Interviewer: The target is a bacterial YgiT-type zinc finger domain-containing protein: MTDQEQCAFCGNTHLTAKTTRYLHQAQGEMLIVEHVPCIECDFCGEQYFDVQVLKQIEADHQAINEHRKQPARFVKVAVDEFRAA

The starting antibody Fv, numbered sequentially along each chain, is: VH: QVQLVESGGGVVRPGRSLRLSCAASGFTFSFYSMNWVRQAPGKGLEWVAYIDSYGGDTYYRDSVKGRFTISRDDSKNTLYLQMNSLRTEDTAVYYCARDGFYSPSLGILLDGLGVWGLGTTVTVSS VL: DIVMTQSPLSLSVTPGEPASISCRSSQSVVSSYGYNYLDWYLQKPGHSPQLLIYLASKRFSGVPDRFSGSGSGTEYTLKISRVEAEDVGVYYCMQDLEFPYTFGQGTKLEIK

Modelled complex:
């Protein structure tokens, strides 16, 4: 989102506050965070977050990986390999 | 034009209260997290408090916890700082400042305090 | 709290010459995902602070390209390739990795 509140991706000016499911990936690890507040572009769907939201998710993910925090639950994720033929 | 204007500063005796206001214009105030930062005469910058844009979660420097309350009224595009039990060491120019945004596909678009107000002076003296 | 230490605390620079300001943090200001939460601000005499550099190296909108930032971990540097008269003021680094946000003590830049 620009200073003139245009979507930084597509330029559209219609933006809506909502909550979303956020998938955070780093260092080969994944975390799903539910109900994360954001501002979403109504045209292209690009989402914008307070930087503090990102910092909190980064800190929580690190804490979970280091066993200093328990996640609410775990889900099973299928892993497959691409095959050319 | 994006602008922040603080008001409510003044001269008060220790133990009294003041309420600072920060009027926002030129942007959608409700989209942004906000901060108060202060500067004592002849000294450096000191962060005071933060309020988010969504749930009203707040954070404070230790020296003001329990005495200061940051709040916002999005319908009036206004940020507030209620300062109770004022001390001489609270004497400073108080600035409001707008925090940054992140987008997963574009990265952090702005980190830090990109828009600052003009400042309002609080003097606490006996 | 993360303590930010600037050096030098004062600079006197001939116009057109380079300047360099250091900022050291008492602990890393880098997130586990690689973001350097280190910003630089300039406060010109009689004015509010203004953002120059964020995420250690990204120039804020409207900041001249003679300003550059670098560093990682606990050591960061702001450089001005050719100092101009308008660059006079006090420079602050700030970490915003975690609350409380903390500033360095400031570096006063003057023209000889």
């Amino acid at each position: 989102m620009t200073d003139q509140e245009q979507c930084a991706f597509c330029g559209n000016t219609h933006l809506t506050a909502k909550t979303t499911r956020y998938l955070h990936q780093a260092q080969g690890e994944m975390l799903i965070v539910e109900h994360v507040p954001c501002i979403e572009c109504d045209f292209c769907g690009e989402q914008y977050f307070d930087v503090q939201v990102l910092k909190q998710i980064e800190a929580d993910h690190q804490a979970i990986n280091e066993h200093r925090k328990q996640p609410a639950r775990f889900v099973k994720v299928a892993v497959d390999e691409f095959r050319a033929a | 034009q994006v602008q922040l204007v603080e008001s409510g500063g003044g001269v008060v005796r220790p133990g009294r209260s003041l309420r600072l206001s920060c009027a926002a214009s030129g942007f959608t105030f409700s989209f942004y997290s906000m901060n108060w930062v202060r500067q004592a005469p002849g000294k450096g910058l000191e962060w005071v408090a933060y309020i988010d844009s969504y749930g009203g979660d707040t954070y404070y420097r230790d020296s003001v916890k329990g005495r200061f309350t940051i709040s916002r009224d999005d319908s009036k595009n206004t940020l507030y700082l209620q300062m109770n039990s004022l001390r001489t060491e609270d004497t400073a120019v108080y600035y409001c400042a707008r925090d940054g945004f992140y987008s997963p596909s574009l990265g952090i678009l702005l980190d830090g305090l990109g828009v600052w107000g003009l400042g309002t002076t609080v003097t606490v003296s006996s | 709290d993360i303590v930010m230490t600037q050096s030098p605390l004062s600079l006197s620079v001939t116009p057109g010459e380079p300047a360099s300001i250091s900022c050291r943090s008492s602990q890393s200001v880098v997130s586990s995902y690689g973001y350097n939460y280190l910003d630089w601000y300039l406060q010109k005499p009689g004015h509010s602070p203004q953002l120059l550099i964020y995420l250690a190296s990204k120039r804020f909108s409207g900041v001249p390209d003679r300003f550059s930032g670098s560093g990682s971990g606990t050591e960061y540097t702001l450089k001005i390739s050719r100092v101009e008269a308008e660059d006079v003021g006090v420079y602050y680094c700030m970490q915003d990795l975690e609350f409380p946000y903390t500033f360095g003590q400031g570096t006063k830049l003057e023209i000889k």

Designer: All structures and binding effects here are computed, and would need confirming by experiment.

Interviewer: With H: and L: marking the antibody's heavy and light chains, and target residues unprefixed, would swapping the starting design for L:Y33S/L:Y35N improve our hit?

Designer: Yes, a predicted improvement, making this the incumbent. L:Tyr33 lies against His24, Ala26, Glu58 and His61, hydrogen-bonding to the last; serine trades that spread for a hydrogen bond to Glu58. L:Asn35 largely gives up the tyrosine's contact with Leu54. Small polar groups may suit this patch, though neither mutation is tested alone.

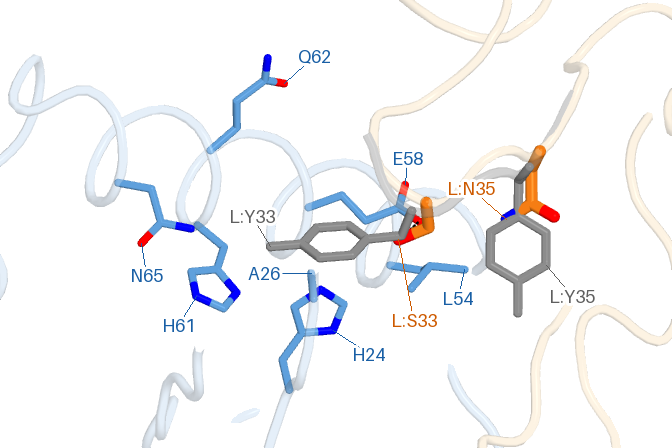
L:Y33S/L:Y35N near His24, Leu54, Glu58 and His61, with old side chains gray, new ones orange and target residues blue. Dashes in these pictures mark polar contacts in a single prediction; the discussion ignores those that don't recur across predictions.

Interviewer: Does H:G26L bind more tightly than the incumbent?

Designer: No, predicted binding is essentially unchanged. Glycine and leucine both only graze Asp3, so the added side chain apparently finds nothing to grip. Glycine stays.

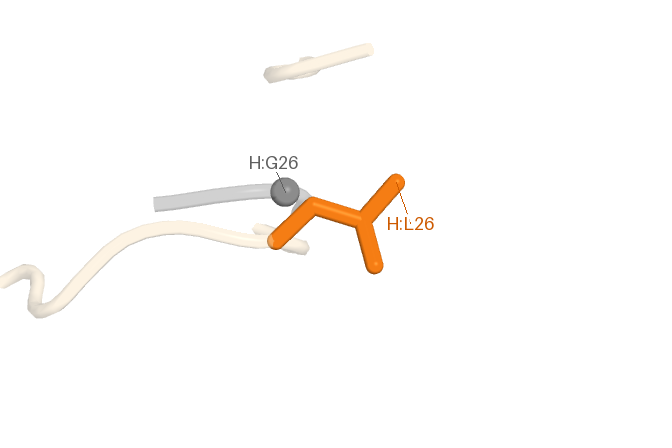
H:G26L, with no target residue close enough to draw.

Interviewer: Would dropping H:S103L/H:L109W mean missing a better binder?

Designer: No, drop it; predicted binding declines sharply. H:Ser103 hydrogen-bonds to Glu46 and the Gln47 backbone, and both original residues touch Tyr48. Leucine lacks the hydroxyl and tryptophan adds bulk, but the variant cannot be placed reliably, so the cause is uncertain.

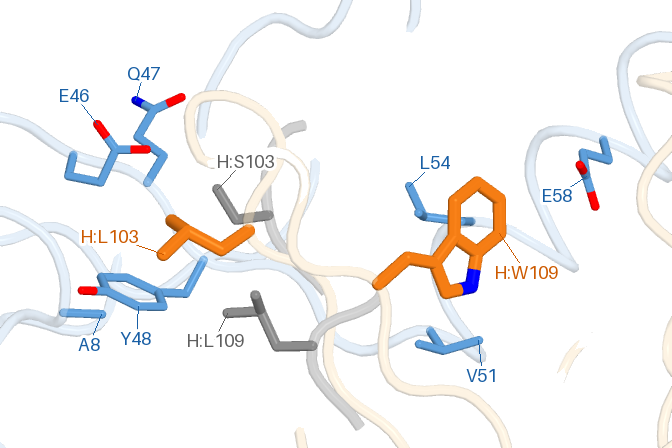
H:S103L/H:L109W beside Glu46, Gln47 and Tyr48.

Interviewer: Would switching to H:Y32H/H:Y54F improve our hit?

Designer: No, it is modelled as a lateral change. H:His32 loses the tyrosine's Met1 contact and Glu5 hydrogen bond, while H:Phe54 keeps Pro37 but lets go of Asp50 and Val53. Those contacts seem to add little overall, and the incumbent stands.

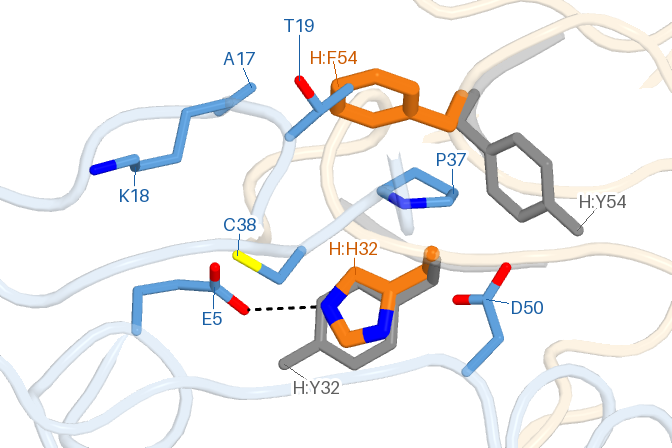
H:Y32H/H:Y54F with Glu5, Pro37 and Asp50.

Interviewer: Does H:Y102R/H:S105D hold the target more tightly?

Designer: No, binding is predicted to be weaker. H:Tyr102 nestles among Tyr22, Phe49 and Leu54, and H:Ser105 hydrogen-bonds to Glu46. Arginine may suit that greasy patch poorly, and aspartate may repel Glu46, but there is no trustworthy structure to show either.

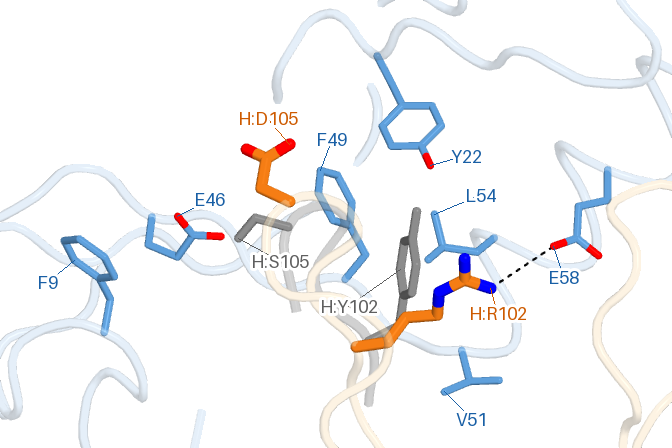
H:Y102R/H:S105D near Tyr22, Glu46, Phe49 and Leu54.

Interviewer: I'm tempted to drop H:Y32R. Would I miss a better binder?

Designer: Yes, keep it; it is predicted to bind better and becomes the incumbent. Tyrosine touches Met1 and hydrogen-bonds to Glu5, whereas arginine only skims Met1 and Asp3. Those contacts don't explain the gain, though a positive charge may suit the target's acidic N-terminal stretch. Elsewhere, Glu58 gains packing from L:Ser31 and a hydrogen bond from L:Tyr37.

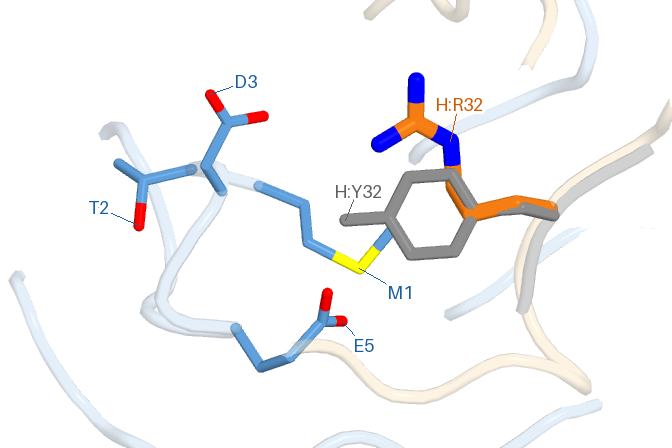
H:Y32R beside Met1, Asp3 and Glu5.

Interviewer: Would H:S105M/L:D96F/L:L97Y be an upgrade on that incumbent?

Designer: No, a predicted setback. H:Met105 touches Glu46 without serine's hydrogen bond. L:Phe96 reaches Val51 and keeps a backbone bond to Lys55, but forfeits the salt bridge, while L:Tyr97 stays peripheral. H:Tyr102 also loses Tyr22. Nonpolar contact seems a poor substitute for these polar pairings.

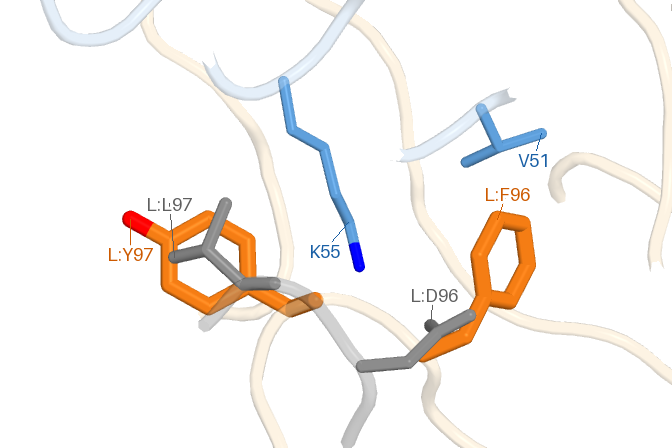
L:D96F/L:L97Y with Val51 and Lys55.

Interviewer: Does L:D96E/L:L97Q bind more tightly?

Designer: No, computed binding is far weaker. L:Glu96 keeps the charge and the backbone bond to Lys55, yet loses the salt bridge, suggesting that aspartate's shorter reach matters. L:Gln97, like leucine, only brushes Lys55, but could share the blame. H:Tyr102 again parts from Tyr22.

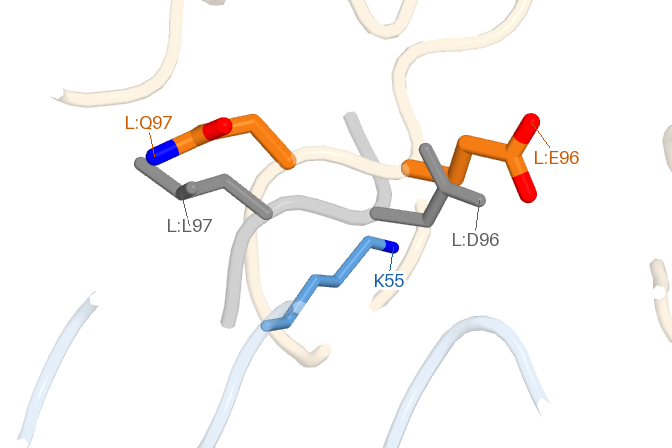
L:D96E/L:L97Q beside Lys55.

Interviewer: If I discard H:S33A/H:G100S, do I lose a better binder?

Designer: No, discard it; modelled binding declines. Serine and alanine at heavy position 33 both make little contact with Asp50. H:Ser100 rests against Val51 but loses glycine's backbone-to-backbone hydrogen bond with it, perhaps because a side chain hinders that close approach.

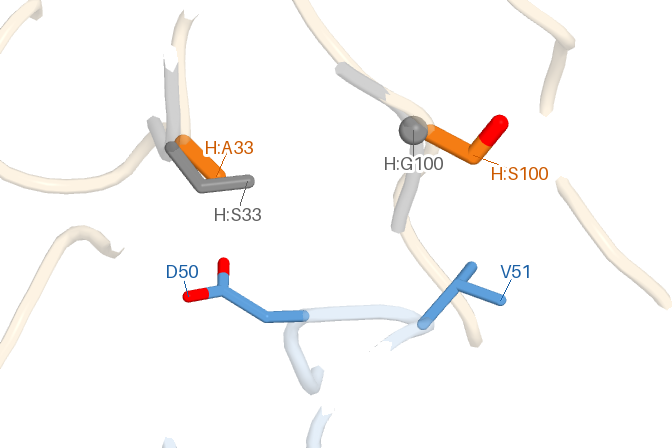
H:S33A/H:G100S near Asp50 and Val51.

Interviewer: Would adopting H:F31I/H:S103Y/L:L97E improve our hit?

Designer: No, a large predicted setback. H:Ile31 keeps Ile39 but exchanges Met1 and Leu15 for Glu5. H:Tyr103 lies against Ala8, Glu46 and Tyr48 without serine's hydrogen bonds to Glu46 and the Gln47 backbone. L:Glu97 forms no salt bridge with nearby Lys55, so little seems to offset those losses.

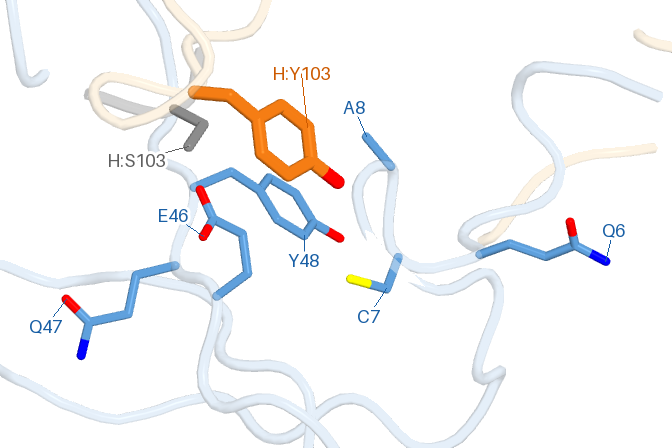
H:S103Y among Ala8, Glu46, Gln47 and Tyr48.

Interviewer: Is H:Y102W/H:G107D/L:Y101F a tighter binder than the incumbent?

Designer: Yes, it is predicted to bind more tightly, and all three mutations carry forward. H:Trp102 loses the hydrogen bond to Tyr22 but retains the Tyr22, Phe49 and Leu54 packing and the backbone pairing with Phe49. Its larger ring may cover that patch better, though the credit can't be separated. H:Asp107, like glycine, has no lasting target contact, and L:Phe101 still only grazes Gln52 and Lys55. The gain comes despite H:Ser103 losing its Glu46 bond and H:Leu106 losing Ala8.

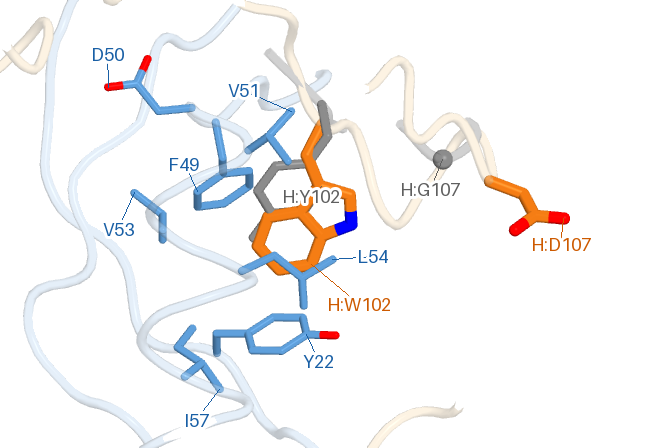
H:Y102W/H:G107D with Tyr22, Phe49 and Leu54.

Interviewer: Would swapping that incumbent for the H:D111M variant help?

Designer: No, a computed setback. Methionine lies against Val51 and Lys55 but cannot reproduce aspartate's salt bridge to that lysine. Contacts around Asp50 also shift, and H:Leu109 loses Val51. As a lone mutation, this is the clearest hint that Lys55 wants an acidic partner.

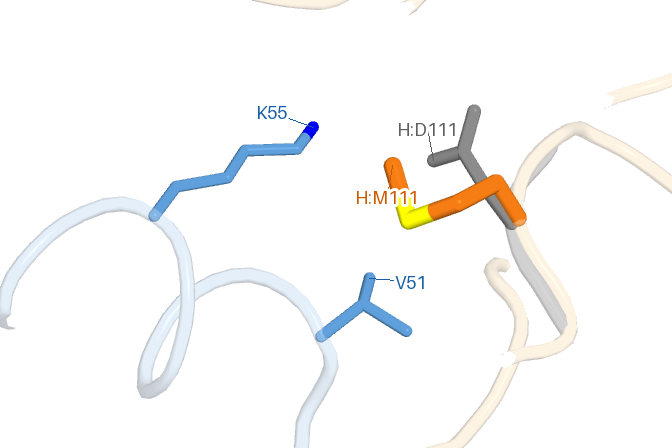
H:D111M beside Val51 and Lys55.

Interviewer: Does H:F31V/L:Y37L/L:F99R bind more tightly?

Designer: No, binding is expected to be much weaker. H:Val31 keeps Ile39 but no longer reaches Leu15. L:Leu37 loses tyrosine's Glu58 hydrogen bond and nearly all its packing, and L:Arg99 hardly meets Gln52, where phenylalanine sits snugly. Removing three aromatic rings probably costs too much contact surface.

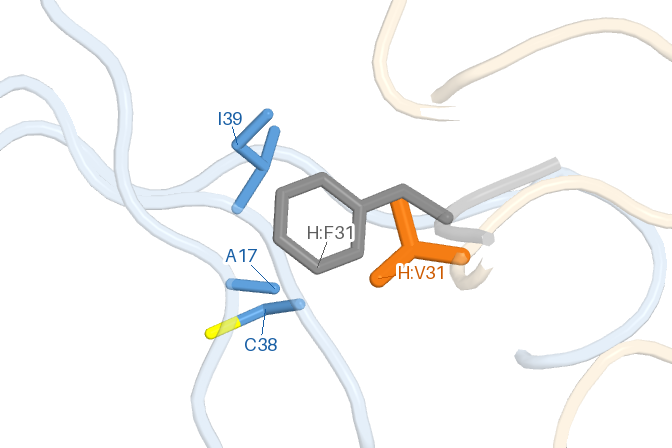
H:F31V near Ala17, Cys38 and Ile39, with the old binder laid onto the new pose.

Interviewer: Would leaving out H:S53T/H:S105M/H:L106V cost us a better binder?

Designer: No, leave it out; predicted binding falls steeply. H:Thr53 keeps only one of serine's two hydrogen bonds to Asp50, and H:Met105 again sacrifices the bond to Glu46. The shorter H:Val106 holds Phe9 and Glu46 but misses Tyr48, while H:Tyr54 loses Val53. These losses may add up.

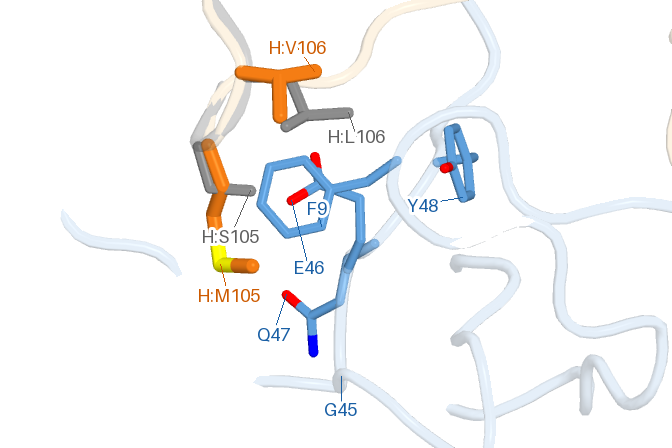
H:S105M/H:L106V with Phe9, Glu46 and Tyr48.

Interviewer: Would moving to H:Y54L/H:S105T/L:Y37F improve our hit?

Designer: No, a modelled step backward. H:Leu54 retains only Pro37, while H:Thr105 preserves the Glu46 bond. L:Phe37 lacks the hydroxyl that bonds to Glu58. That glutamate also loses its L:Ser31 packing and a hydrogen bond from L:Asn35, and the H:Asp111 salt bridge disappears. The hydroxyl may organize this network, though no variant isolates it.

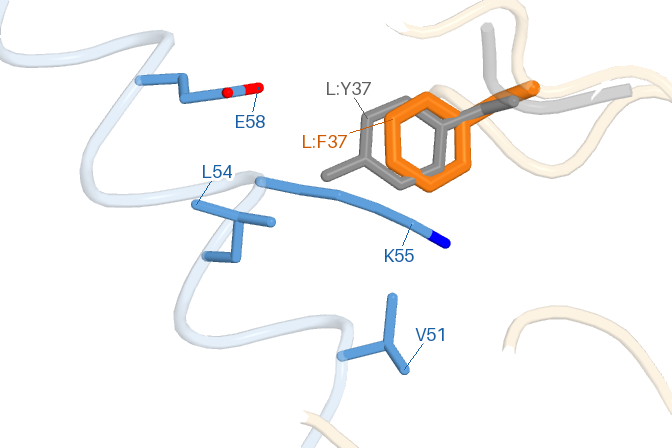
L:Y37F near Val51, Lys55 and Glu58.

Interviewer: Does H:G100R/H:F101R tighten binding?

Designer: No, predicted binding is far weaker. H:Arg100 presses on Val51, which glycine only skims in this incumbent, but H:Arg101 abandons phenylalanine's contact with Tyr48. H:Ser103 loses its Gln47 bond, and H:Leu106 loses Glu46 and Tyr48. Two adjacent bulky charges may unsettle the loop.

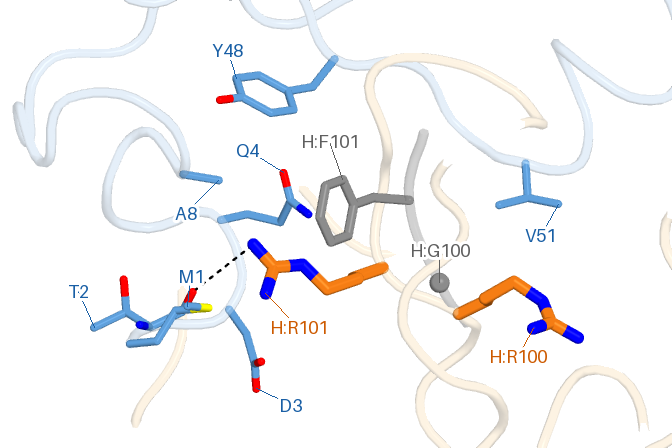
H:G100R/H:F101R with Ala8, Tyr48 and Val51.

Interviewer: Which design comes out best overall?

Designer: The one carrying H:Y32R/H:Y102W/H:G107D/L:Y33S/L:Y35N/L:Y101F. It is predicted to bind far better than the start, with moderate confidence in the modelled interface. Its sequence is: VH: QVQLVESGGGVVRPGRSLRLSCAASGFTFSFRSMNWVRQAPGKGLEWVAYIDSYGGDTYYRDSVKGRFTISRDDSKNTLYLQMNSLRTEDTAVYYCARDGFWSPSLDILLDGLGVWGLGTTVTVSS VL: DIVMTQSPLSLSVTPGEPASISCRSSQSVVSSSGNNYLDWYLQKPGHSPQLLIYLASKRFSGVPDRFSGSGSGTEYTLKISRVEAEDVGVYYCMQDLEFPFTFGQGTKLEIK

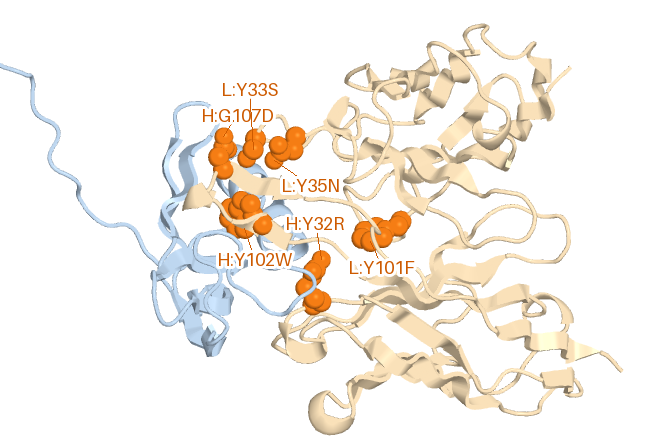
The final complex, with the target pale blue, the binder pale orange and side chains that differ from the start as orange spheres.

Interviewer: What does this target want from a binder?

Designer: In the heavy chain's third binding loop, the predictions favor a large aromatic, H:Trp102, against Tyr22, Phe49 and Leu54, with H:Phe101 and H:Leu106 covering Tyr48. Around them, they favor small residues: H:Gly100, and the hydrogen-bonding H:Ser103 and H:Ser105 facing Gln47 and Glu46.

Along the target's helix, they favor two aspartates, H:Asp111 and L:Asp96, for Lys55, and the polar L:Ser33, L:Asn35 and L:Tyr37 around Glu58. Elsewhere they favor H:Arg32 near the acidic N-terminus, and keeping the rings of H:Phe31 and L:Phe99.

They disfavor trading salt bridges for nonpolar contact, putting bulky groups in place of the loop's serines, or replacing its aromatics with arginine. Most of these preferences come from combined mutations, so the firmest are those tested alone: H:Arg32 over tyrosine, and H:Asp111 over methionine.